# Design review: a nanobody against a ribonuclease P protein

The starting design was a 125-residue nanobody (VHH) modelled against the ribonuclease P protein component of Candidatus Woesebacteria, or possibly one domain of it.

Target sequence: MTLGRQFTLKKTTEFKEVIKNGKKLNSDSFIFYYLKSADQSNSRFGFIISKKVSNKASLRNRSKRAMSEAVRRIAFTIENPVDCVFVAKSDIIKKYTSDLIHETESIFEKAKLVSK

Starting nanobody: QVQLVESGGGVVQPGRSLRLSCAASGSISDIFTMGWYRQAPGKQRELVASILVFNDDTNYADSVKGRFTISRDNSKNTMYLQMNSLKPEDTAVYYCYARLLRISGGGSEGDTEYWGQGTQVTVSS

Structure prediction before any mutation:
């Protein structure tokens, strides 16, 4: 299962806005950019997995699906709408969905997007 | 659809400086990352420095931190690599690099990489 369309960033301009004006945090598998938005009713997510991470499209697509699933499972914990972009690092291709869920939970806490 | 033209390479003595330039032209609006790679004889091509076009965030290889600086022109069509305190180990062909992303369905669907032809940097006494 992947994120529904209402929970996805759709346009390059939306990705650009989050990366340009959002806050940045590092994790082992990705760089996390986030920008709180007063104009949105729900959080939205985008995933960038480039050829720098892997030349194999199948591995990039698998990693994108695993990240999307991880976010889908825990996005309900976010208290206020936020636009998020995940930029993959090379280590992501070695990760299972369960690893990415834990990483994403930690980054949400570090970014103060969830209550303890 | 993107052309990258490097300039500024040459032969210099250790401890001296060079500035590399990379002019980008064509369909440049979707460029996500620009940067420099280098390849020394008998070695694999390695990242030297990169810059994220949307916010100018930079990344450097450990071997060049503090000596090299990547920057972009205000026009955003030209990228530079200022190389200070050059060492013989910096001898390589330096390639300008750009990555464009295609966005669809909540993420990147693919990327296209463009490379310059390379410019030789030789550091020797």
């Amino acid at each position: 299962m992947t994120l529904g369309r209402q929970f996805t960033l759709k346009k390059t301009t939306e990705f650009k806005e989050v990366i340009k004006n959002g806050k940045k945090l590092n994790s082992d598998s990705f760089i996390f950019y986030y920008l709180k938005s007063a104009d949105q009713s729900n959080s939205r997510f985008g995933f960038i997995i480039s050829k720098k991470v892997s030349n194999k499209a199948s591995l990039r697509n698998r990693s994108k699906r695993a990240m999307s699933e991880a976010v889908r499972r825990i996005a309900f914990t976010i208290e206020n709408p936020v636009d998020c972009v995940f930029v993959a690092k090379s280590d992501i291709i070695k990760k299972y969905t369960s690893d990415l869920i834990h990483e994403t939970e930690s980054i949400f806490e570090k970014a103060k997007l969830v209550s303890k | 659809q993107v052309q990258l033209v490097e300039s500024g390479g040459g032969v210099v003595q250790p401890g001296r400086s060079l500035r590399l330039s990379c002019a980008a032209s064509g369909s440049i609006s979707d460029i996500f990352t620009m940067g420099w790679y280098r390849q020394a004889p008998g070695k694999q091509r390695e990242l030297v420095a990169s810059i994220l076009v949307f916010n100018d965030d930079t990344n450097y290889a450990d071997s060049v931190k503090g000596r090299f600086t990547i920057s972009r022109d205000n026009s955003k069509n030209t990228m530079y690599l200022q190389m200070n305190s050059l060492k013989p180990e910096d001898t390589a062909v330096y390639y300008c690099y750009a990555r464009l992303l295609r966005i669809s369905g909540g993420g990147s669907e693919g990327d296209t990489e463009y490379w310059g032809q390379g410019t030789q940097v030789t550091v020797s006494s």

Numbering is sequential along each chain rather than by an antibody scheme, and residues belong to the nanobody unless marked as the target's.

CDR3 lay along the target strand running from Phe47 to Ser50, hydrogen-bonded to its backbone. CDR1 and CDR2 met the target helix bearing Lys16 and Ile19.

Every structure and outcome here was computed, and none was measured. Each candidate was built on the incumbent, the best design up to then, and compared with it.

## 1. p.Asp57Gly + p.Ser108Ala

Asp57 in CDR2 formed a salt bridge with target Lys24, while Ser108 in CDR3 hydrogen-bonded to the backbone of target Phe47 and Ile49. In silico, the pair was expected to lower affinity sharply. No reliable pose emerged. Losing the carboxylate, the hydroxyl or both may have been responsible.

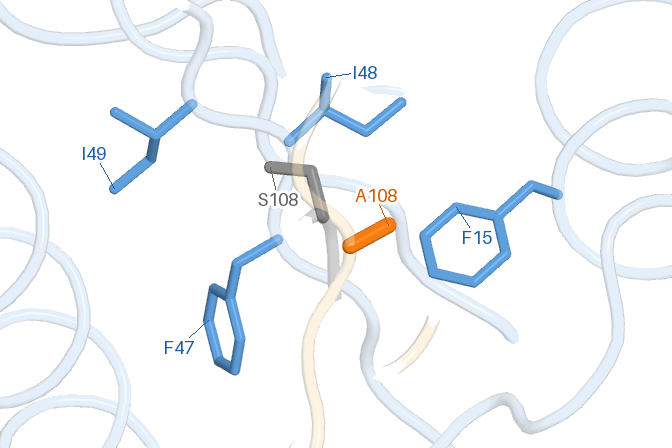
p.Ser108Ala beside target Phe15, Phe47, Ile48 and Ile49, with the old side chain gray, the new one orange and target residues blue. The close-ups each come from a single predicted structure, whose polar contacts are dashed; only those that persist from model to model count as bonds in the text.

## 2. p.Gly107Met + p.Gly110Ile

In CDR3, Gly107 only grazed target Leu9, Phe15, Phe47 and Lys64, and Gly110 made no lasting contact. This variant was predicted to outperform the starting design and became the incumbent.

Met107 packed against target Phe47 and Lys64. Ile110 rested on target Ile48 and Ser50 and paired its backbone with target Ile49 and Lys51. The side chains probably covered bare surface and steadied a flexible loop, though their shares were never separated.

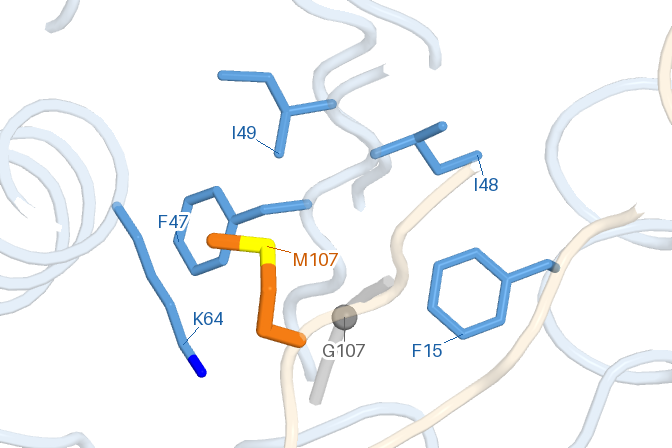
p.Gly107Met near target Phe15, Phe47, Ile48, Ile49 and Lys64.

## 3. p.Asp111Met

Asp111 in CDR3 lay against target Lys51. Swapped into the incumbent, methionine impaired predicted binding. It hardly reached that lysine, and Met107 lost target Lys64. A short polar group may suit this spot better than a long hydrophobic one.

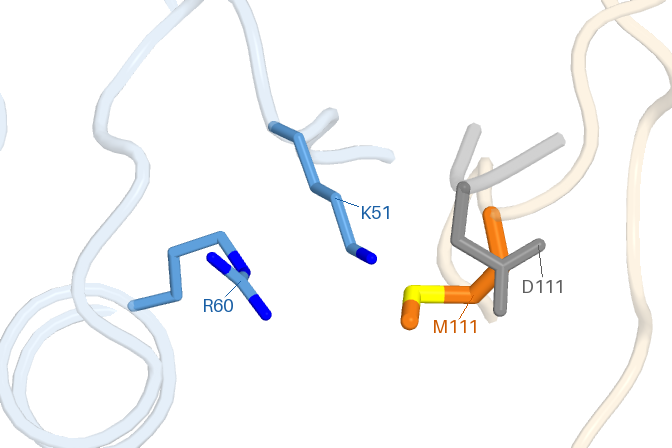
p.Asp111Met near target Lys51 and Arg60.

## 4. p.Phe54Leu

Phe54 in CDR2 covered target Thr12, Phe15, Lys16 and Ile19. Leucine was computed to reduce affinity greatly, and the complex could not be modelled with confidence. A smaller, branched side chain probably could not replace the flat ring on this helix face.

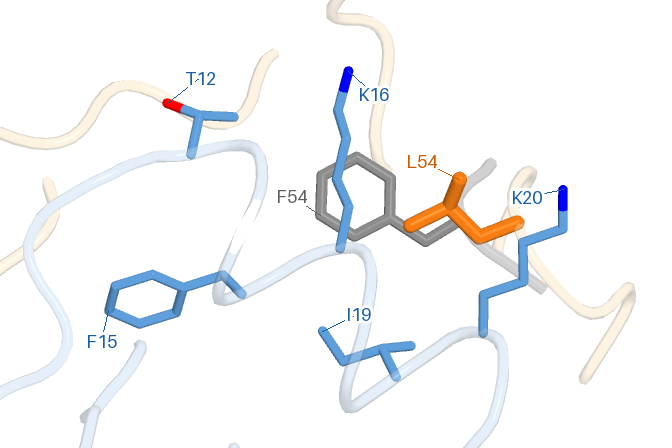
p.Phe54Leu beside target Thr12, Phe15, Lys16, Ile19 and Lys20.

## 5. p.Met107Leu + p.Ser108Ile

Met107 touched target Phe47 and Lys64, and Ser108 paired with the backbone of target Phe47 and Ile49. The variant performed far worse than the incumbent in prediction, with no dependable pose. Branched side chains may have crowded the strand pairing, but neither was tested alone.

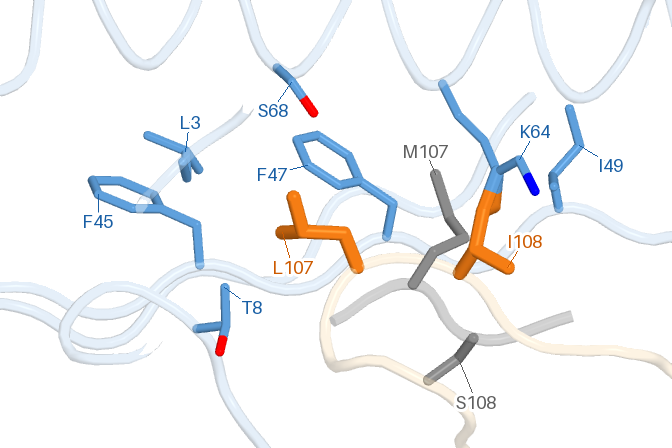
p.Met107Leu + p.Ser108Ile near target Phe45, Phe47, Ile49, Lys64 and Ser68.

## 6. p.Leu52Phe

Leu52 in CDR2 only brushed target Ile19 and Tyr33. Placing phenylalanine there severely impaired modelled binding and left the pose uncertain. Such faint contacts did not explain the loss, though the ring may have lacked room.

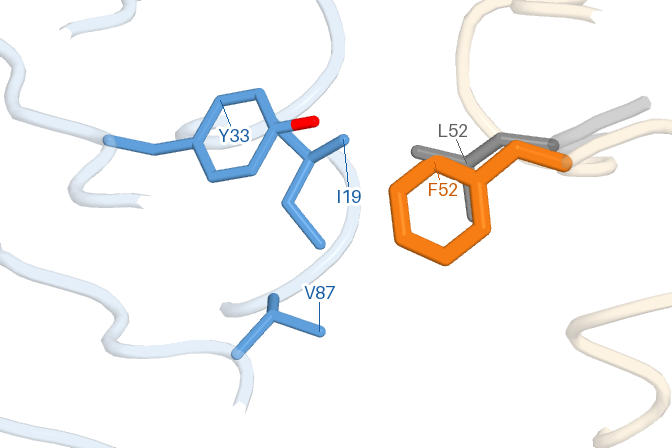
p.Leu52Phe near target Ile19, Tyr33 and Val87.

## 7. p.Ile103Val

Ile103 in CDR3 packed against target Lys10, Lys11, Thr12 and Phe15. In silico, valine was expected to raise affinity, and this candidate became the incumbent. Val103 kept those contacts except target Lys11. The shorter side chain may have fitted more easily, but no new contact accounted for the gain.

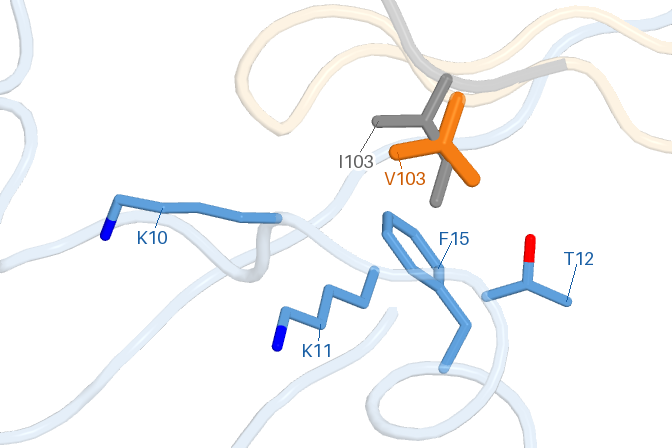
p.Ile103Val beside target Lys10, Lys11, Thr12 and Phe15.

## 8. p.Glu109Lys

Glu109 in CDR3 formed salt bridges with target Arg60 and Lys64 and packed against target Ile49 and Lys64. The lysine variant was predicted to perform worse than the incumbent. Lys109 merely skimmed target Ile49 and Asn61. The bridges were gone, and a positive charge was probably unwelcome in this basic patch.

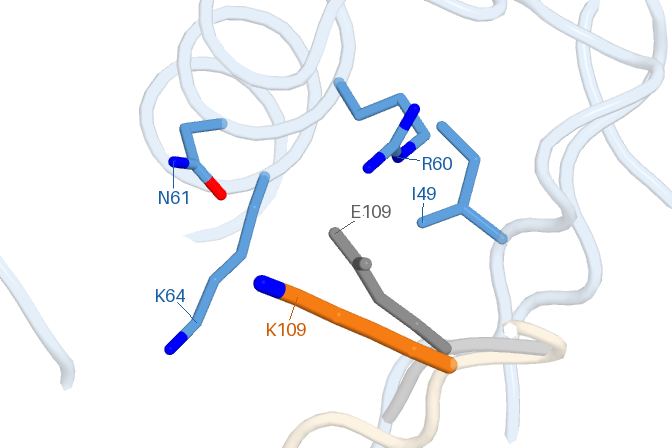
p.Glu109Lys near target Ile49, Arg60, Asn61 and Lys64.

## 9. p.Met107Phe + p.Asp111Trp

Met107 lay on target Phe47 and Lys64, and Asp111 on target Lys51. Swapped in together, the aromatics greatly weakened predicted binding.

Phe107 reached a broad patch including target Leu3, Phe45, Phe47, Met67 and Val71, and Trp111 settled on target Ile48 and Ser50. However, Gly106 lost its backbone bonds to target Leu9 and Phe47. The extra packing appeared to come at the cost of displacing CDR3.

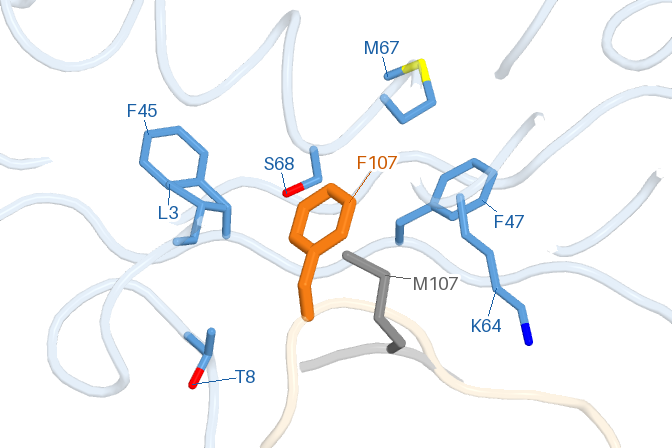
p.Met107Phe near target Leu3, Phe45, Phe47, Lys64, Met67 and Ser68.

## 10. p.Gly105Arg + p.Ser108Arg

Gly105 in CDR3 grazed target Thr8 and Leu9. Ser108 sat against target Phe15 and Ile48 while pairing with the strand. The arginines were computed to lower affinity steeply.

Arg105 found no stable partner. Arg108 hydrogen-bonded to target Thr12 and the Lys10 backbone, while Val103 lost its packing on target Lys10, Thr12 and Phe15. Arg108 may have displaced the valine, and added positive charge probably suited this lysine-rich surface poorly.

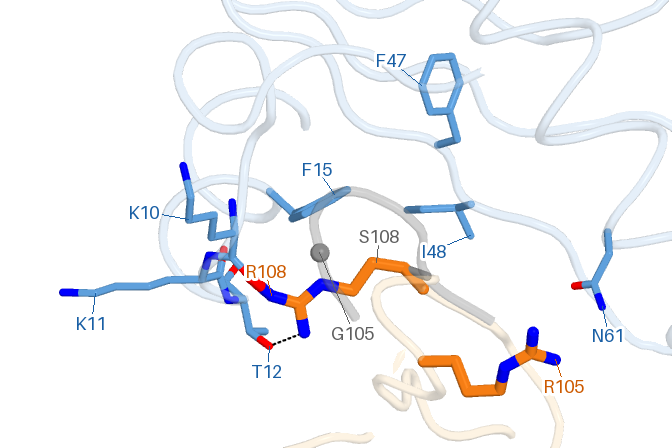
p.Gly105Arg + p.Ser108Arg near target Lys10, Lys11, Thr12, Phe15 and Phe47.

## 11. p.Glu109Leu

Glu109 bridged target Arg60 and Lys64 and touched target Ile49. The leucine variant performed worse than the incumbent in the model. Leu109 only brushed that isoleucine, and Glu113 also lost a salt bridge with target Lys52. With a neutral residue falling short too, the missing salt bridges seemed to matter even without charge repulsion.

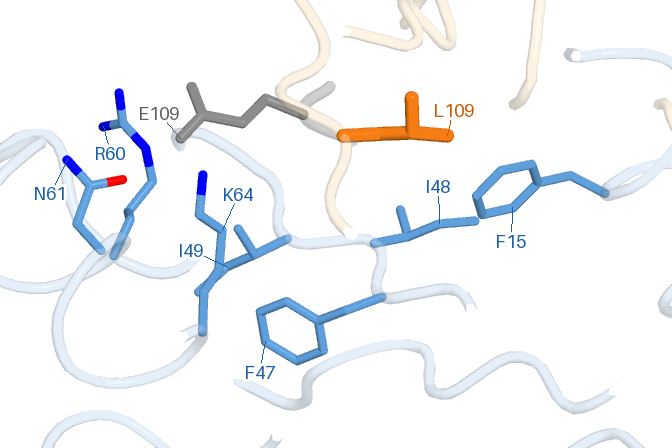
p.Glu109Leu near target Ile49, Arg60, Asn61 and Lys64.

## 12. p.Ser29Gln + p.Phe54Leu

Ser29 in CDR1 lightly touched target Thr12 and Lys16, and Phe54 covered target Phe15, Lys16 and Ile19. Introducing both changes badly impaired predicted binding.

Gln29 gained a hydrogen bond from its backbone to target Lys16, but Leu54 missed target Phe15, and Asp30 lost its bond to target Thr12. Given candidate 4, the leucine was the likelier cause.

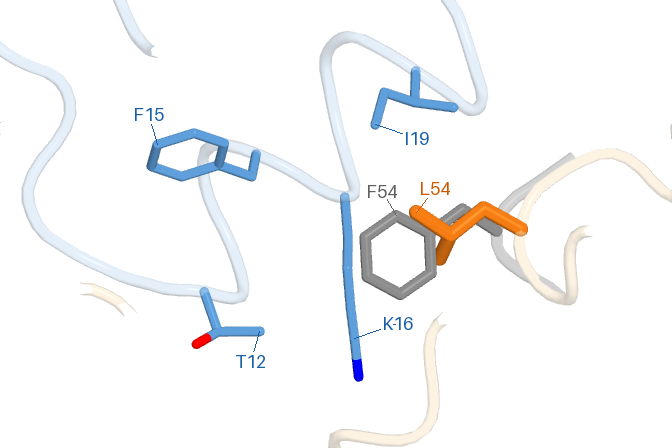
p.Phe54Leu beside target Thr12, Phe15, Lys16 and Ile19.

## 13. p.Phe32Leu + p.Phe54Gly

Phe32 in CDR1 spanned target Ile19 and Ile48, and Phe54 rested on target Phe15, Lys16 and Ile19. In silico, the pair was expected to lower affinity substantially.

Leu32 kept only target Ile48, and Gly54 scarcely met the helix. New bonds from the CDR1 backbone to target Lys16 did not compensate. The result again pointed to the ring at position 54, although Leu32 may have contributed.

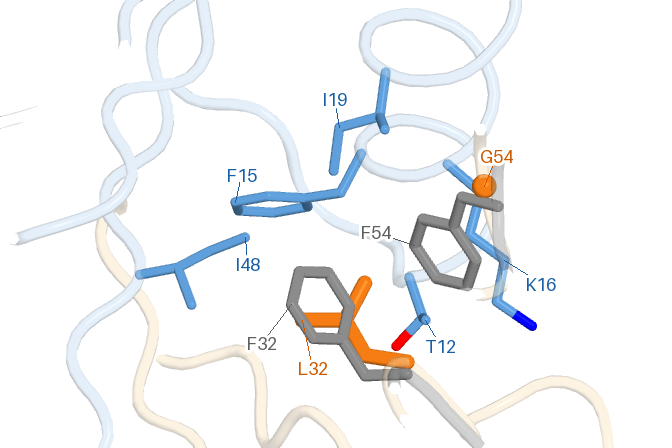
p.Phe32Leu + p.Phe54Gly near target Thr12, Phe15, Lys16, Ile19 and Ile48.

## 14. p.Glu109Asp

Glu109 reached target Ile49, Arg60 and Lys64. The aspartate variant was predicted to trail the incumbent. Asp109 kept the salt bridge to target Lys64 but lost the one to Arg60, along with the packing. The site apparently needed glutamate's length as well as its charge.

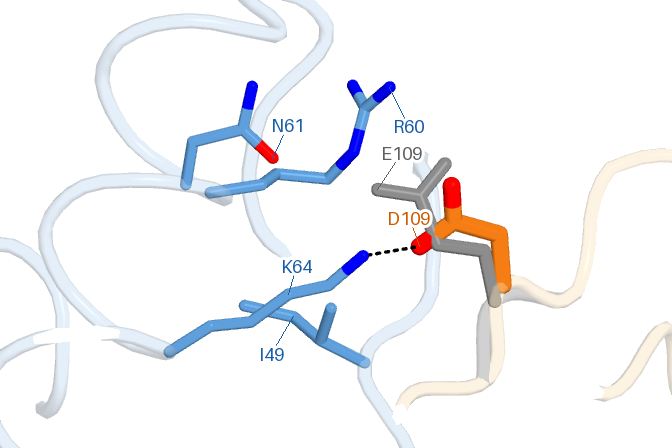
p.Glu109Asp near target Ile49, Arg60, Asn61 and Lys64.

## 15. p.Asp111Asn

Asp111 packed against target Lys51. Swapped into the incumbent, asparagine left predicted binding about the same and was not carried forward. Asn111 kept the contact, suggesting that compact size and polarity mattered more here than charge.

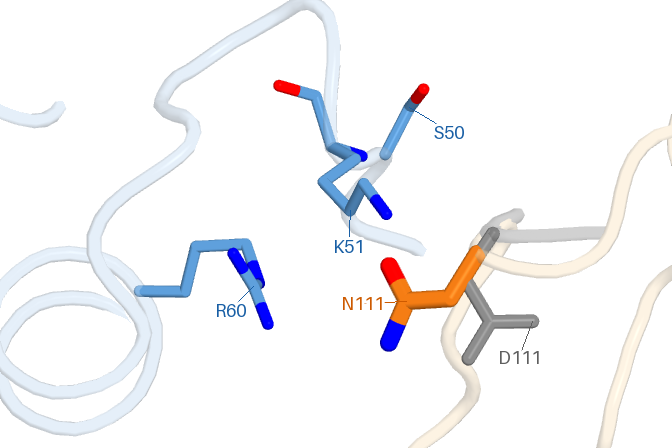
p.Asp111Asn near target Ser50, Lys51 and Arg60.

## 16. p.Phe32Tyr + p.Leu101Ile

Phe32 touched target Ile19 and Ile48, and Leu101 in CDR3 touched target Phe15 and Ile48. The pair was computed to raise affinity, and this candidate became the incumbent.

Ile101 kept the leucine's partners, Tyr32 retained only target Ile48, and Asn55 lost a hydrogen bond to the target Ile19 backbone. These contacts did not explain the gain, and neither change could be credited alone.

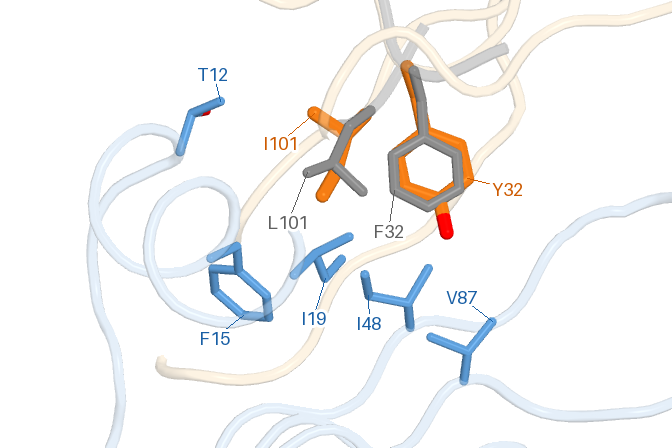
p.Phe32Tyr + p.Leu101Ile near target Phe15, Ile19, Ile48 and Val87.

## 17. p.Leu52Asn

Leu52 made only glancing contact with target Ile19 and Tyr33. The asparagine variant performed on par with the incumbent in prediction and was not kept. Asn52 had no lasting contact with the target. Taken with candidate 6, this suggested a position that contributed little but had limited room.

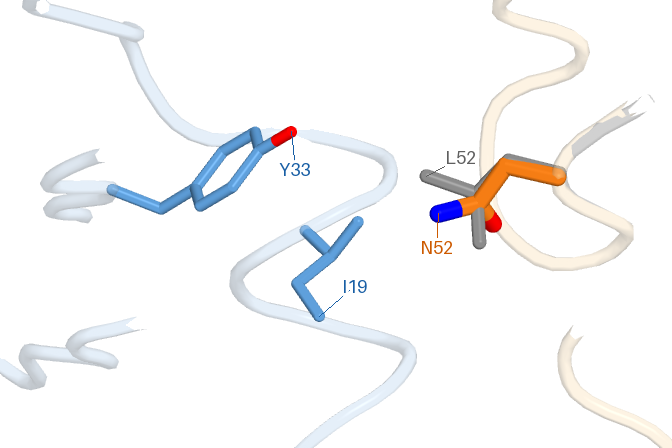
p.Leu52Asn near target Ile19 and Tyr33.

## 18. p.Ile110Asn

Ile110 packed on target Ile48 and Ser50 and paired with the backbone of target Ile49 and Lys51. Substituting asparagine severely impaired predicted binding.

Asn110 touched target Lys51 and hydrogen-bonded to target Arg60 instead, giving up the former packing and pairing. Further off, Asp30 and Phe54 both lost target Thr12. The isoleucine had probably anchored this end of CDR3 to the strand.

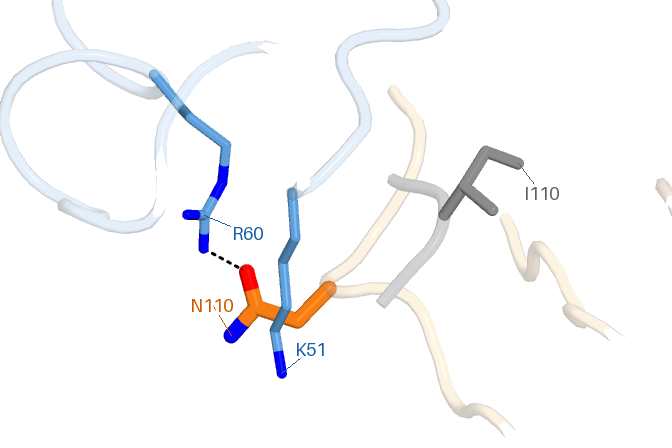
p.Ile110Asn near target Lys51 and Arg60, with the old binder laid onto the new pose.

## The final design

Candidate 16 was best overall, carrying p.Phe32Tyr + p.Leu101Ile + p.Ile103Val + p.Gly107Met + p.Gly110Ile. It had a confidently modelled interface and was predicted to bind far better than the starting design.

Final nanobody: QVQLVESGGGVVQPGRSLRLSCAASGSISDIYTMGWYRQAPGKQRELVASILVFNDDTNYADSVKGRFTISRDNSKNTMYLQMNSLKPEDTAVYYCYARLIRVSGGMSEIDTEYWGQGTQVTVSS

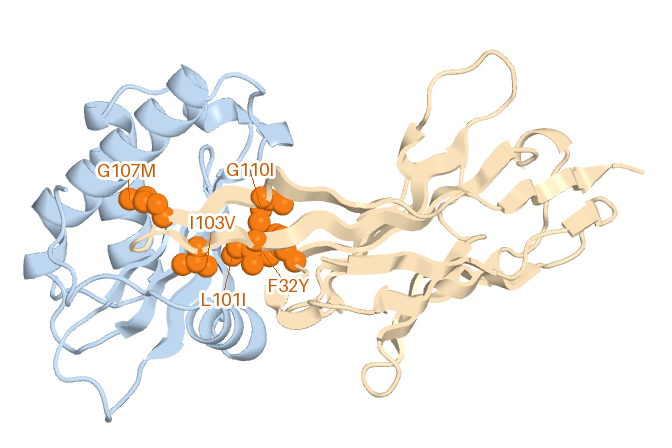
The final complex, with the target pale blue, the binder pale orange and side chains that differ from the start as orange spheres.

## What this target wants

The predictions favored a CDR3 whose backbone paired with target Leu9, Phe47, Ile49 and Lys51 through Gly106, Ser108 and Ile110. Around that pairing they favored hydrophobic side chains of modest size: Val103 on target Phe15, Met107 on target Phe47, and Ile110 on target Ile48. Tyr32 and Ile101, favored as a pair, also covered target Ile48.

Position 54 did best with phenylalanine across the target helix, and position 109 with glutamate, long enough to bridge target Arg60 and Lys64. Position 111 accepted aspartate or asparagine, and position 52 leucine or asparagine.

The predictions argued against shrinking Phe54, making Ile110 polar, or adding bulk at 52 or 111 or positive charge in CDR3. Every candidate that replaced Ser108, Met107 or Asp57 also fared far worse, though always with a second change present. New contacts did not pay in these models when they came at the expense of the strand pairing or the packing on the target helix.